Designing a minibinder against a Coprobacillaceae alpha/beta hydrolase

The site on this Coprobacillaceae alpha/beta hydrolase mixes nonpolar side chains with acids, histidines and loop backbone. A binder must cover the greasy parts while replacing the water it strips from polar ones. All structures and changes in binding here come from computation, not measurement.

Target: MKKLAVLFPGIGYHCDKPLLYYSKKCLSAYGYEIIEVNYKHFPHMKDKDELIKQAEDIGYKQAEEILKDIPFSTYDEILFVSKSIGTAISARFNEEHHVNAYSIYFTPLSATFKYSLNGIAFHGTNDPWAKTNLIQCACDEAHIPLILYRDANHSLECGDVLVDISNLHDIFLHVIEAIQTVYPL

Starting binder: MLATIRKYAIQMKNAKTAKEMKKVKDDFVKWVKKNGGKFTDREKRLAMYLYYRMINKVKQLEKEEAAAKQ

Here is the predicted structure of the unmutated complex.
């Protein structure tokens, strides 16, 4: 049984940040080989719309280079775990390279829903990058379960450390349960 | 009821055609309708997650089968 998990971070949300750090600890404990798509650089961008569009394209090219020699077809179980712009990058990779990975989408963007999705999504209701009603509608249309964290920002944090730790516990209960319905652990 | 949910997950993994996957999905929905009143909150979440996965696998298999007919 060969198991692979690929992590697609955000621009400033690296794989050592809590959501992705605990994802790789959890999945490594379940026997998943871990690959991190660590972007090398992003050029400075002036506005929000230009940032999202260019960041997806730039990050996607880097993801393709990092993953170019991975023999996805040899794995029995493949998971993608993604954050922010990484959710769009991973969904695009899944679709264009026909990987068919079940995916964890932390703080997806409107751009993510341009692609076919297969997974579970997590959204903070105080996220300035994504309006909650739009994410709810998009998840409903895509048949993606959506877990909401009240007053949480784009890092799924509220600013109260005990609440943030409690939310992390809840997040990973959902992550583990979602994976177990796809890949019996 | 977790064992039964896991059984359906295995059936989904093993389905090779859109027709097979639709049958697994329909059987699962029937089972959930009959037994869902007894589900714990955890079982309700797991059933929901699995159902969405089944819908998406049907779509993927239909797309693959359509492409193969070209």

Each candidate modifies the baseline, the best design so far. Substitutions are in the 70-residue helical binder, and residues numbered above 70 are the target's. The starting baseline has no reliable pose, so its contacts are unknown.

1. Problem: With tryptophan in place of Tyr49 and arginine in place of Lys63, both in helix 3, is predicted binding worse? Solution: Yes, it is worse. The pose stays uncertain, leaving no contacts to explain why.

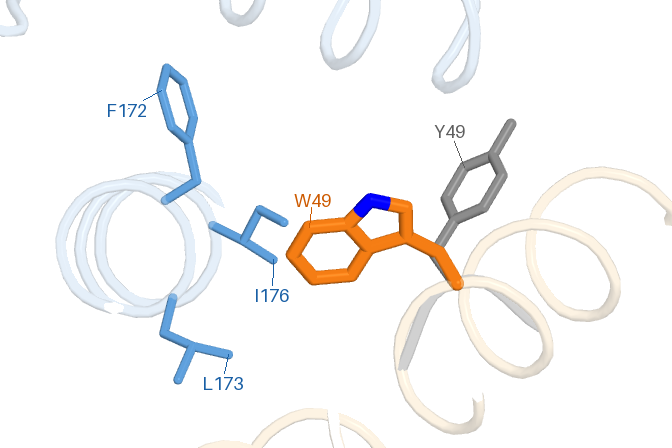
Tryptophan in place of Tyr49, binders superposed, near target Phe172, Leu173 and Ile176, with the old side chain gray, the new orange and target residues blue. Dashes in these pictures mark polar contacts in a single prediction; the description keeps to bonds found in a majority of the models.

2. Problem: If helix 3 takes phenylalanine in place of Tyr49, tryptophan in place of Tyr52 and isoleucine in place of Lys63, does the predicted hold change? Solution: Yes, it loosens. The added hydrophobicity yields no dependable pose.

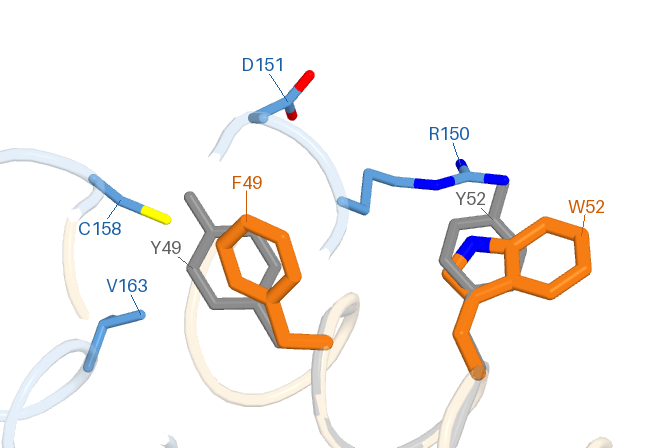
Phenylalanine at 49 and tryptophan at 52, binders superposed, near target Arg150, Asp151, Cys158 and Val163.

3. Problem: Does lysine in place of Tyr49 reduce predicted binding? Solution: Yes, it does. A flexible cation replaces a ring, but without a settled pose the cause is unclear.

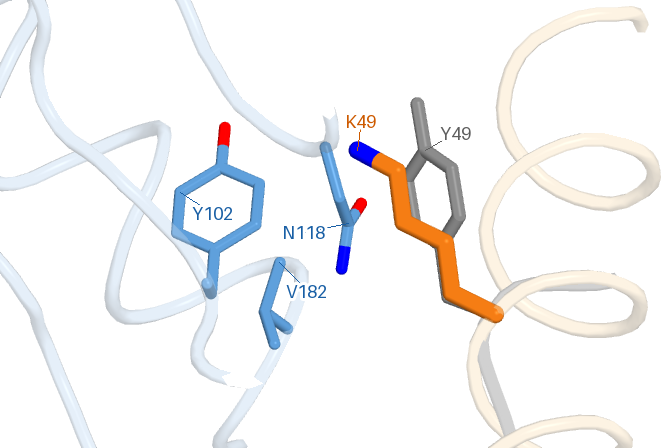
Lysine at 49, binders superposed, near target Tyr102, Asn118 and Val182.

4. Problem: Is this a worse binder with tyrosine in place of Arg42, in helix 3? Solution: Yes, it is predicted to bind worse. Its placement remains too uncertain to suggest why.

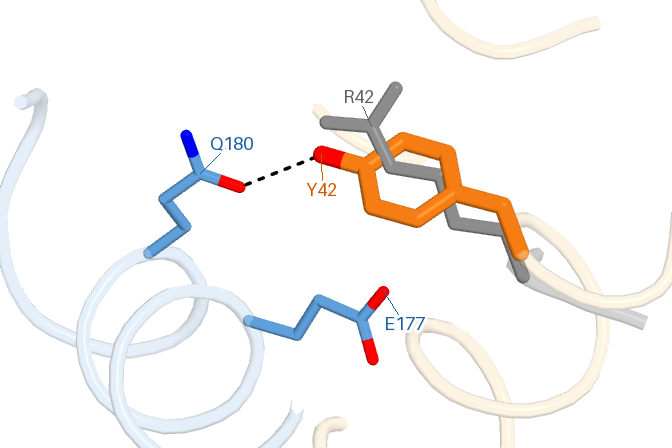
Tyrosine at 42, near target Glu177 and Gln180.

5. Problem: Explain what valine in place of Leu50, in helix 3, does to binding. Solution: It impairs predicted binding. Valine generally suits helices less well, a possible cause, though no trustworthy contacts emerge.

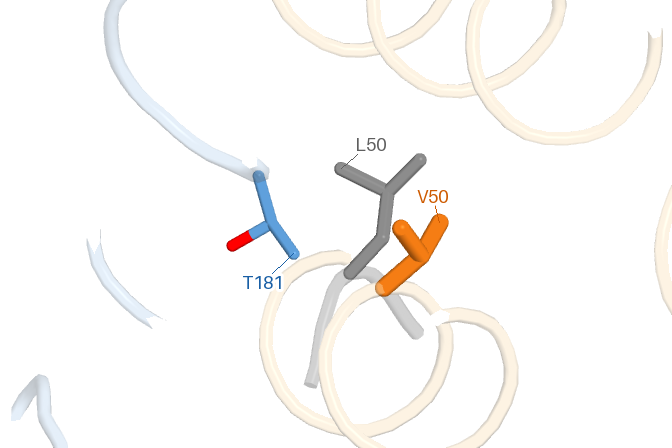
Valine at 50, near target Thr181.

6. Problem: Helix 1 takes arginine in place of Ile10 and tyrosine in place of Lys13, and helix 3 arginine in place of Gln60. Is predicted binding worse? Solution: No, it is far better, and this becomes the baseline. A defined pose appears: Arg10 rests on target Pro184, Tyr13 hydrogen-bonds to the Asp76 backbone, and Arg60 lies against Asn100. These long side chains may anchor both helices, though their separate contributions are unknown.

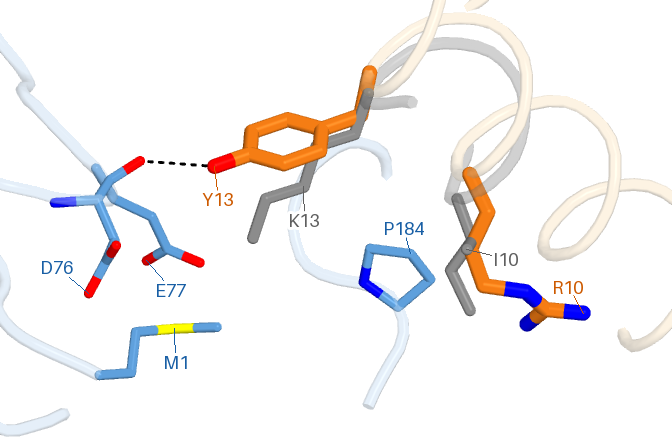
Tyrosine at 13 and arginine at 10, near target Asp76, Glu77 and Pro184.

7. Problem: Binder Tyr52 covers target His143, Ile144 and Pro145, and Lys59 hydrogen-bonds to His143. With arginine in place of Tyr52 and glutamine in place of Lys59, does the predicted hold change? Solution: Yes, it weakens greatly, and the pose becomes unreliable. This loop may need the flat ring, the lysine's bond, or both.

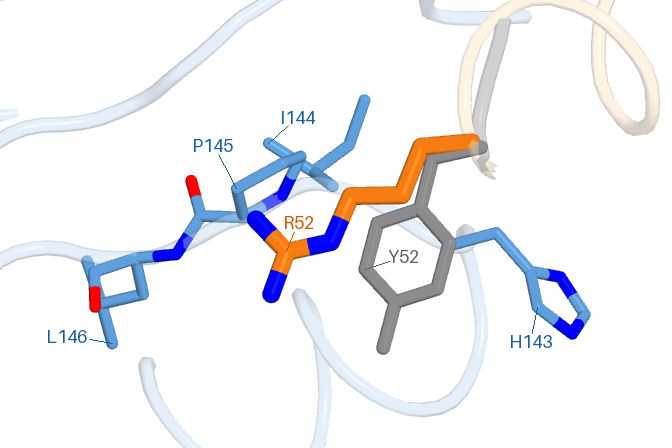
Arginine at 52, overlaid on the earlier pose, near target His143, Ile144 and Pro145.

8. Problem: In helix 3, Asn56 touches target Asn118 and hydrogen-bonds to the His143 backbone, while Glu64 grazes Asn100. Do glutamate in place of Asn56 and alanine in place of Glu64 reduce predicted binding? Solution: Yes, sharply, leaving no clear pose. Glutamate cannot donate a hydrogen bond to a backbone carbonyl, a plausible cause, though not an isolated one.

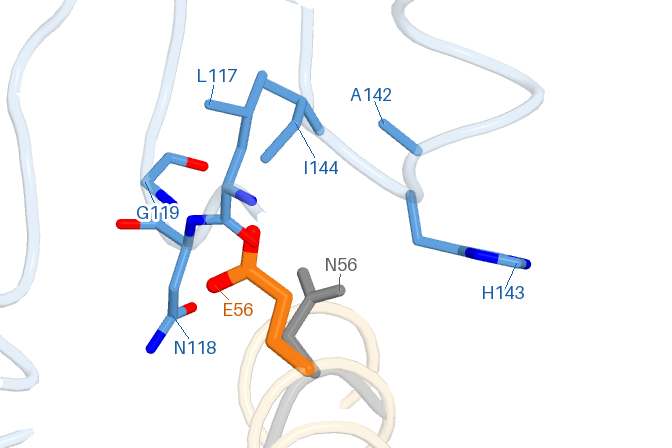
Glutamate at 56, overlaid on the earlier pose, near target Asn118, Ala142 and His143.

9. Problem: Arg53, in helix 3, presses against target Tyr102 and Val182. Is the binder worse with alanine in place of Arg53? Solution: No, it is predicted to bind far better and becomes the baseline. Ala53 only brushes Asn118 and Val182, but binder Met12 now meets Val182, Tyr13 meets Tyr183, and Asn56 bonds to the Ala142 backbone. The bulky arginine probably kept the helices from seating closely.

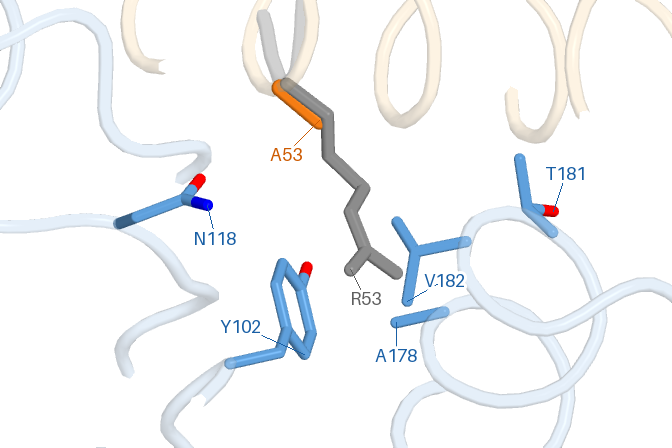
Alanine at 53, near target Tyr102, Asn118 and Val182.

10. Problem: In helix 1, Arg6 skims target Gln180 and Pro184, while Tyr13 contacts Asp76 and Tyr183. Explain what lysine in place of Arg6 and alanine in place of Tyr13 do. Solution: They leave predicted binding about unchanged, and the baseline stays. Lys6 packs against Pro184, Ala13 makes no lasting contact, and Asn56 loses its Ala142 bond. Either the tyrosine is dispensable or the lysine compensates.

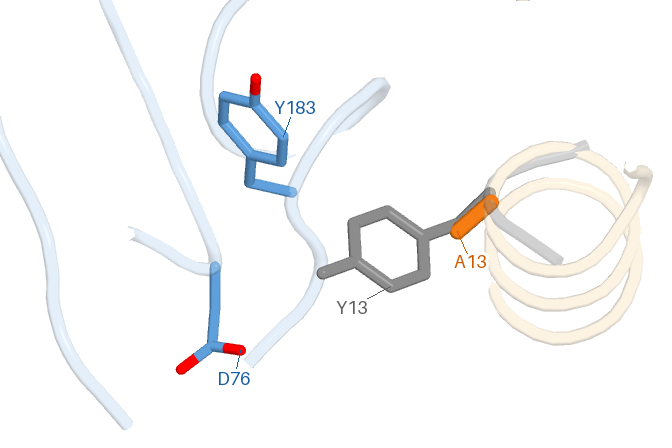
Alanine at 13, near target Asp76 and Tyr183.

11. Problem: Binder Arg42 lightly touches target Glu177 and Gln180. With leucine in place of Arg42, is predicted binding worse? Solution: No, it is roughly equivalent, and the baseline stays. Leu42 leans on Glu177, suggesting that charge is optional here.

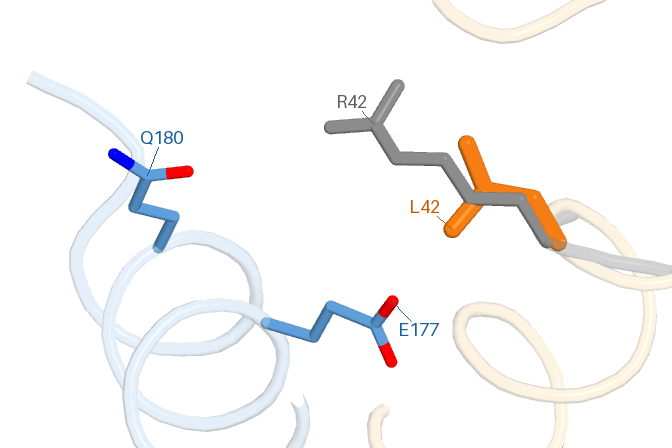
Leucine at 42, near target Glu177 and Gln180.

12. Problem: Met21, in helix 2, has no stable target contact, and Met48, in helix 3, grazes target Pro145. With alanine in place of Met21 and tryptophan in place of Met48, does the predicted hold change? Solution: Yes, it improves, making this the baseline. Trp48 covers Pro145 and Ile147, while Ala21 touches nothing steadily. In helix 1, Ala9 gains Thr181, Arg10 a bond to the Leu185 backbone, and Tyr13 gains Pro184, while the Met12–Val182 and Tyr13–Asp76 contacts lapse. The broad indole probably buries more nonpolar surface, though Ala21 may contribute.

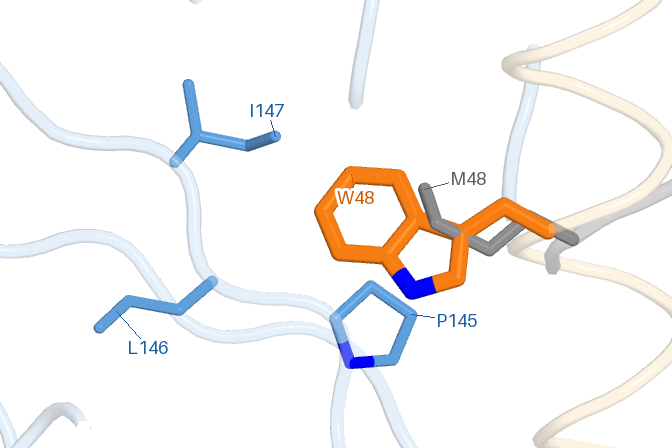
Tryptophan at 48, near target Pro145, Leu146 and Ile147.

13. Problem: Binder Ala9 sits against target Thr181 and Pro184, Ala53 brushes Asn118 and Val182, and Lys59 bonds to His143. Do glutamate in place of Ala9, lysine in place of Ala53 and glutamate in place of Lys59 reduce predicted binding? Solution: Yes, severely, and the pose is no longer defined. Crowding at either alanine site or charge reversal at 59 could be responsible.

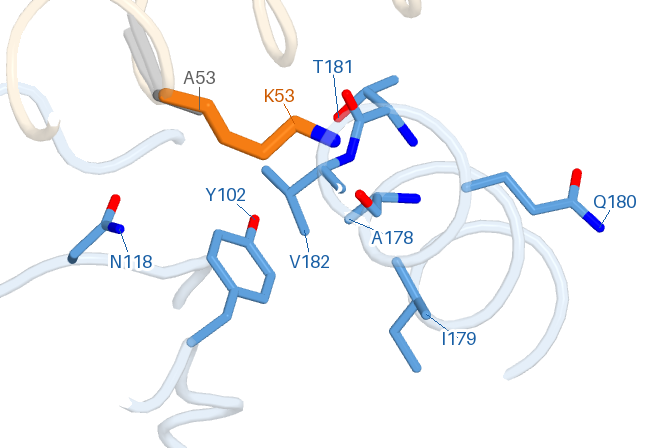
Lysine at 53, overlaid on the earlier pose, near target Tyr102, Asn118 and Val182.

14. Problem: Binder Ala9 meets target Thr181 and Pro184, Arg10 bonds to the Pro184 and Leu185 backbone, and Ile55 touches His143. Is the binder worse with leucine in place of Ala9, valine in place of Arg10 and threonine in place of Ile55? Solution: Yes, it is predicted to bind far worse, without a credible pose. Leucine may not fit, valine cannot make arginine's bonds, and threonine offers less nonpolar surface.

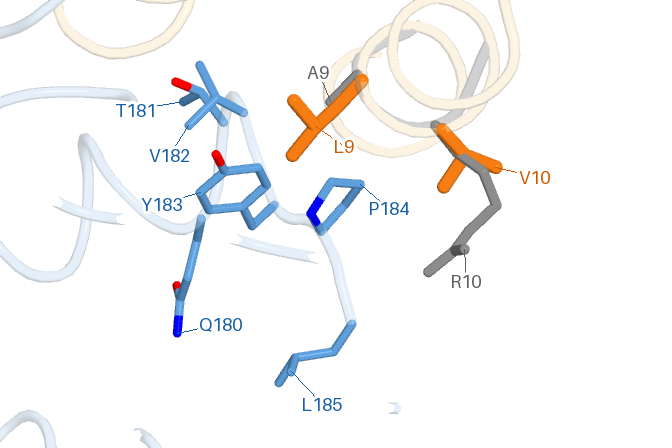
Leucine at 9 and valine at 10, overlaid on the earlier pose, near target Thr181, Pro184 and Leu185.

15. Problem: Binder Tyr49 nestles among target Ile120, Pro145, Ile147, Glu177 and Ala178 and hydrogen-bonds to His174. Asn56 touches Asn118 and bonds to the Ala142 and His143 backbone. Explain what histidine in place of each does. Solution: It greatly impairs predicted binding. His56 keeps those contacts. His49 retains the His174 bond and gains Thr181 but loses Pro145 and Ile147, and a salt bridge from binder Arg42 to Glu177 disappears. The smaller, more polar ring probably fills the pocket poorly, though His56 may share the blame.

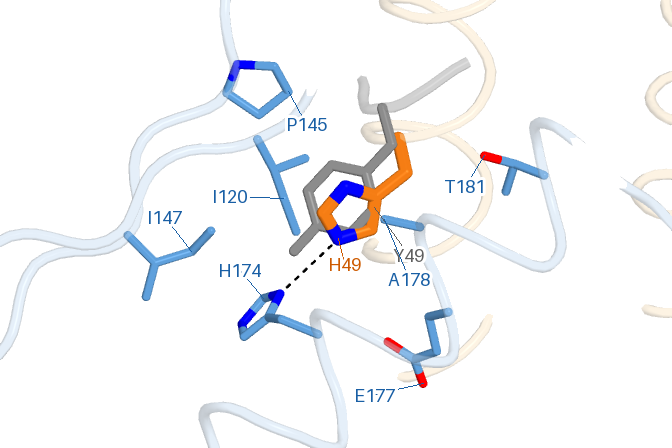
Histidine at 49, near target Ile120, Pro145, Ile147 and His174.

16. Problem: In helix 3, Arg45 lies on target His174 and salt-bridges Glu177, Ala53 brushes Asn118 and Val182, and Asn56 bonds to loop backbone. With glutamate in place of Arg45, leucine in place of Ala53 and aspartate in place of Asn56, is predicted binding worse? Solution: Yes, far worse, with no secure pose. Repulsion from Glu177, bulk at 53 and a missing donor at 56 are all plausible causes.

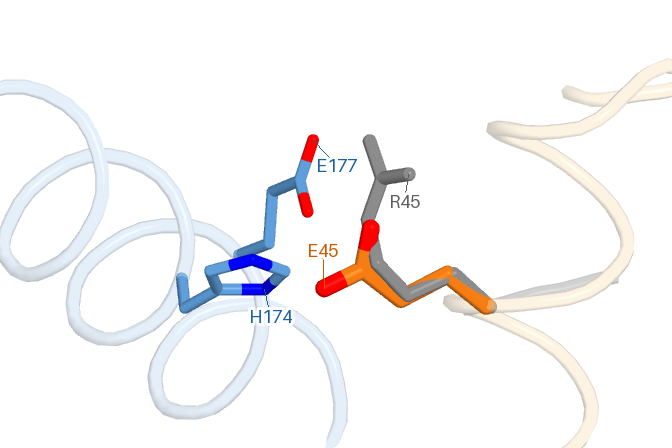
Glutamate at 45, overlaid on the earlier pose, near target His174 and Glu177.

17. Problem: Binder Ala9 rests on target Thr181 and Pro184. With aspartate in place of Ala9, does the predicted hold change? Solution: Yes, it drops steeply, and the pose becomes uncertain. The spot probably lacks room and water for a carboxylate. Tight space would also fit the glutamate and leucine results.

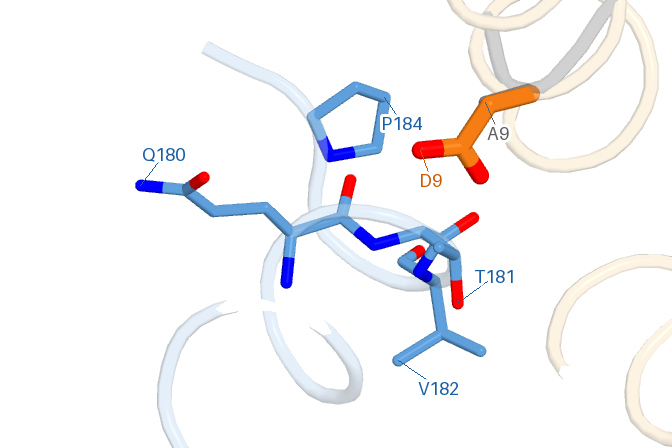
Aspartate at 9, overlaid on the earlier pose, near target Thr181, Val182 and Pro184.

The best design is candidate 12, carrying Arg10, Tyr13, Ala21, Trp48, Ala53 and Arg60. It has a confidently modelled interface and is predicted to bind far better than the start.

Final binder: MLATIRKYARQMYNAKTAKEAKKVKDDFVKWVKKNGGKFTDREKRLAWYLYYAMINKVKRLEKEEAAAKQ

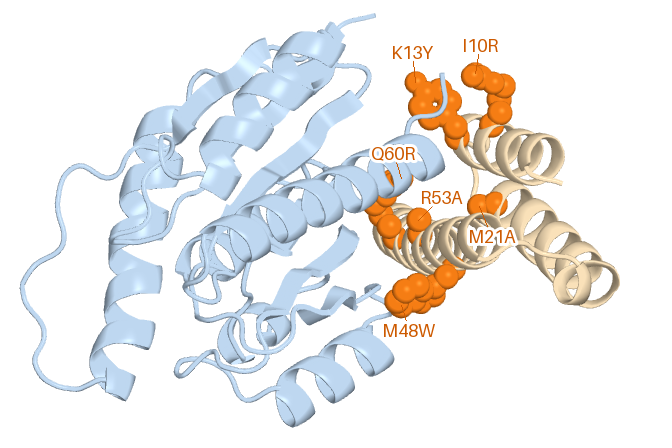
The final complex, with the target pale blue, the binder pale orange and side chains differing from the start as orange spheres.

The predictions favor an aromatic core on helix 3: Trp48, Tyr49 and Tyr52 surround target Pro145, with Tyr49 also reaching Ile120 and His174. Binder Leu46, Leu50 and Ile55 add packing. Around these, they favor hydrogen-bond donors: Arg10 for the target's terminal backbone, Asn56 for the Ala142–His143 backbone, Lys59 for His143 and Arg60 for Asn100, plus Arg45 opposite Glu177. Most of these assignments rest on contacts and combined substitutions. Positions 13 and 42 appear more tolerant, although Tyr13 finally bonds to Glu77 and Arg42 to Glu177.

Single substitutions give the clearest predicted advice: keep alanine at 9 and 53. Bulk at either position, acids at 9, 45, 56 or 59, and a smaller polar ring at 49 appear best avoided.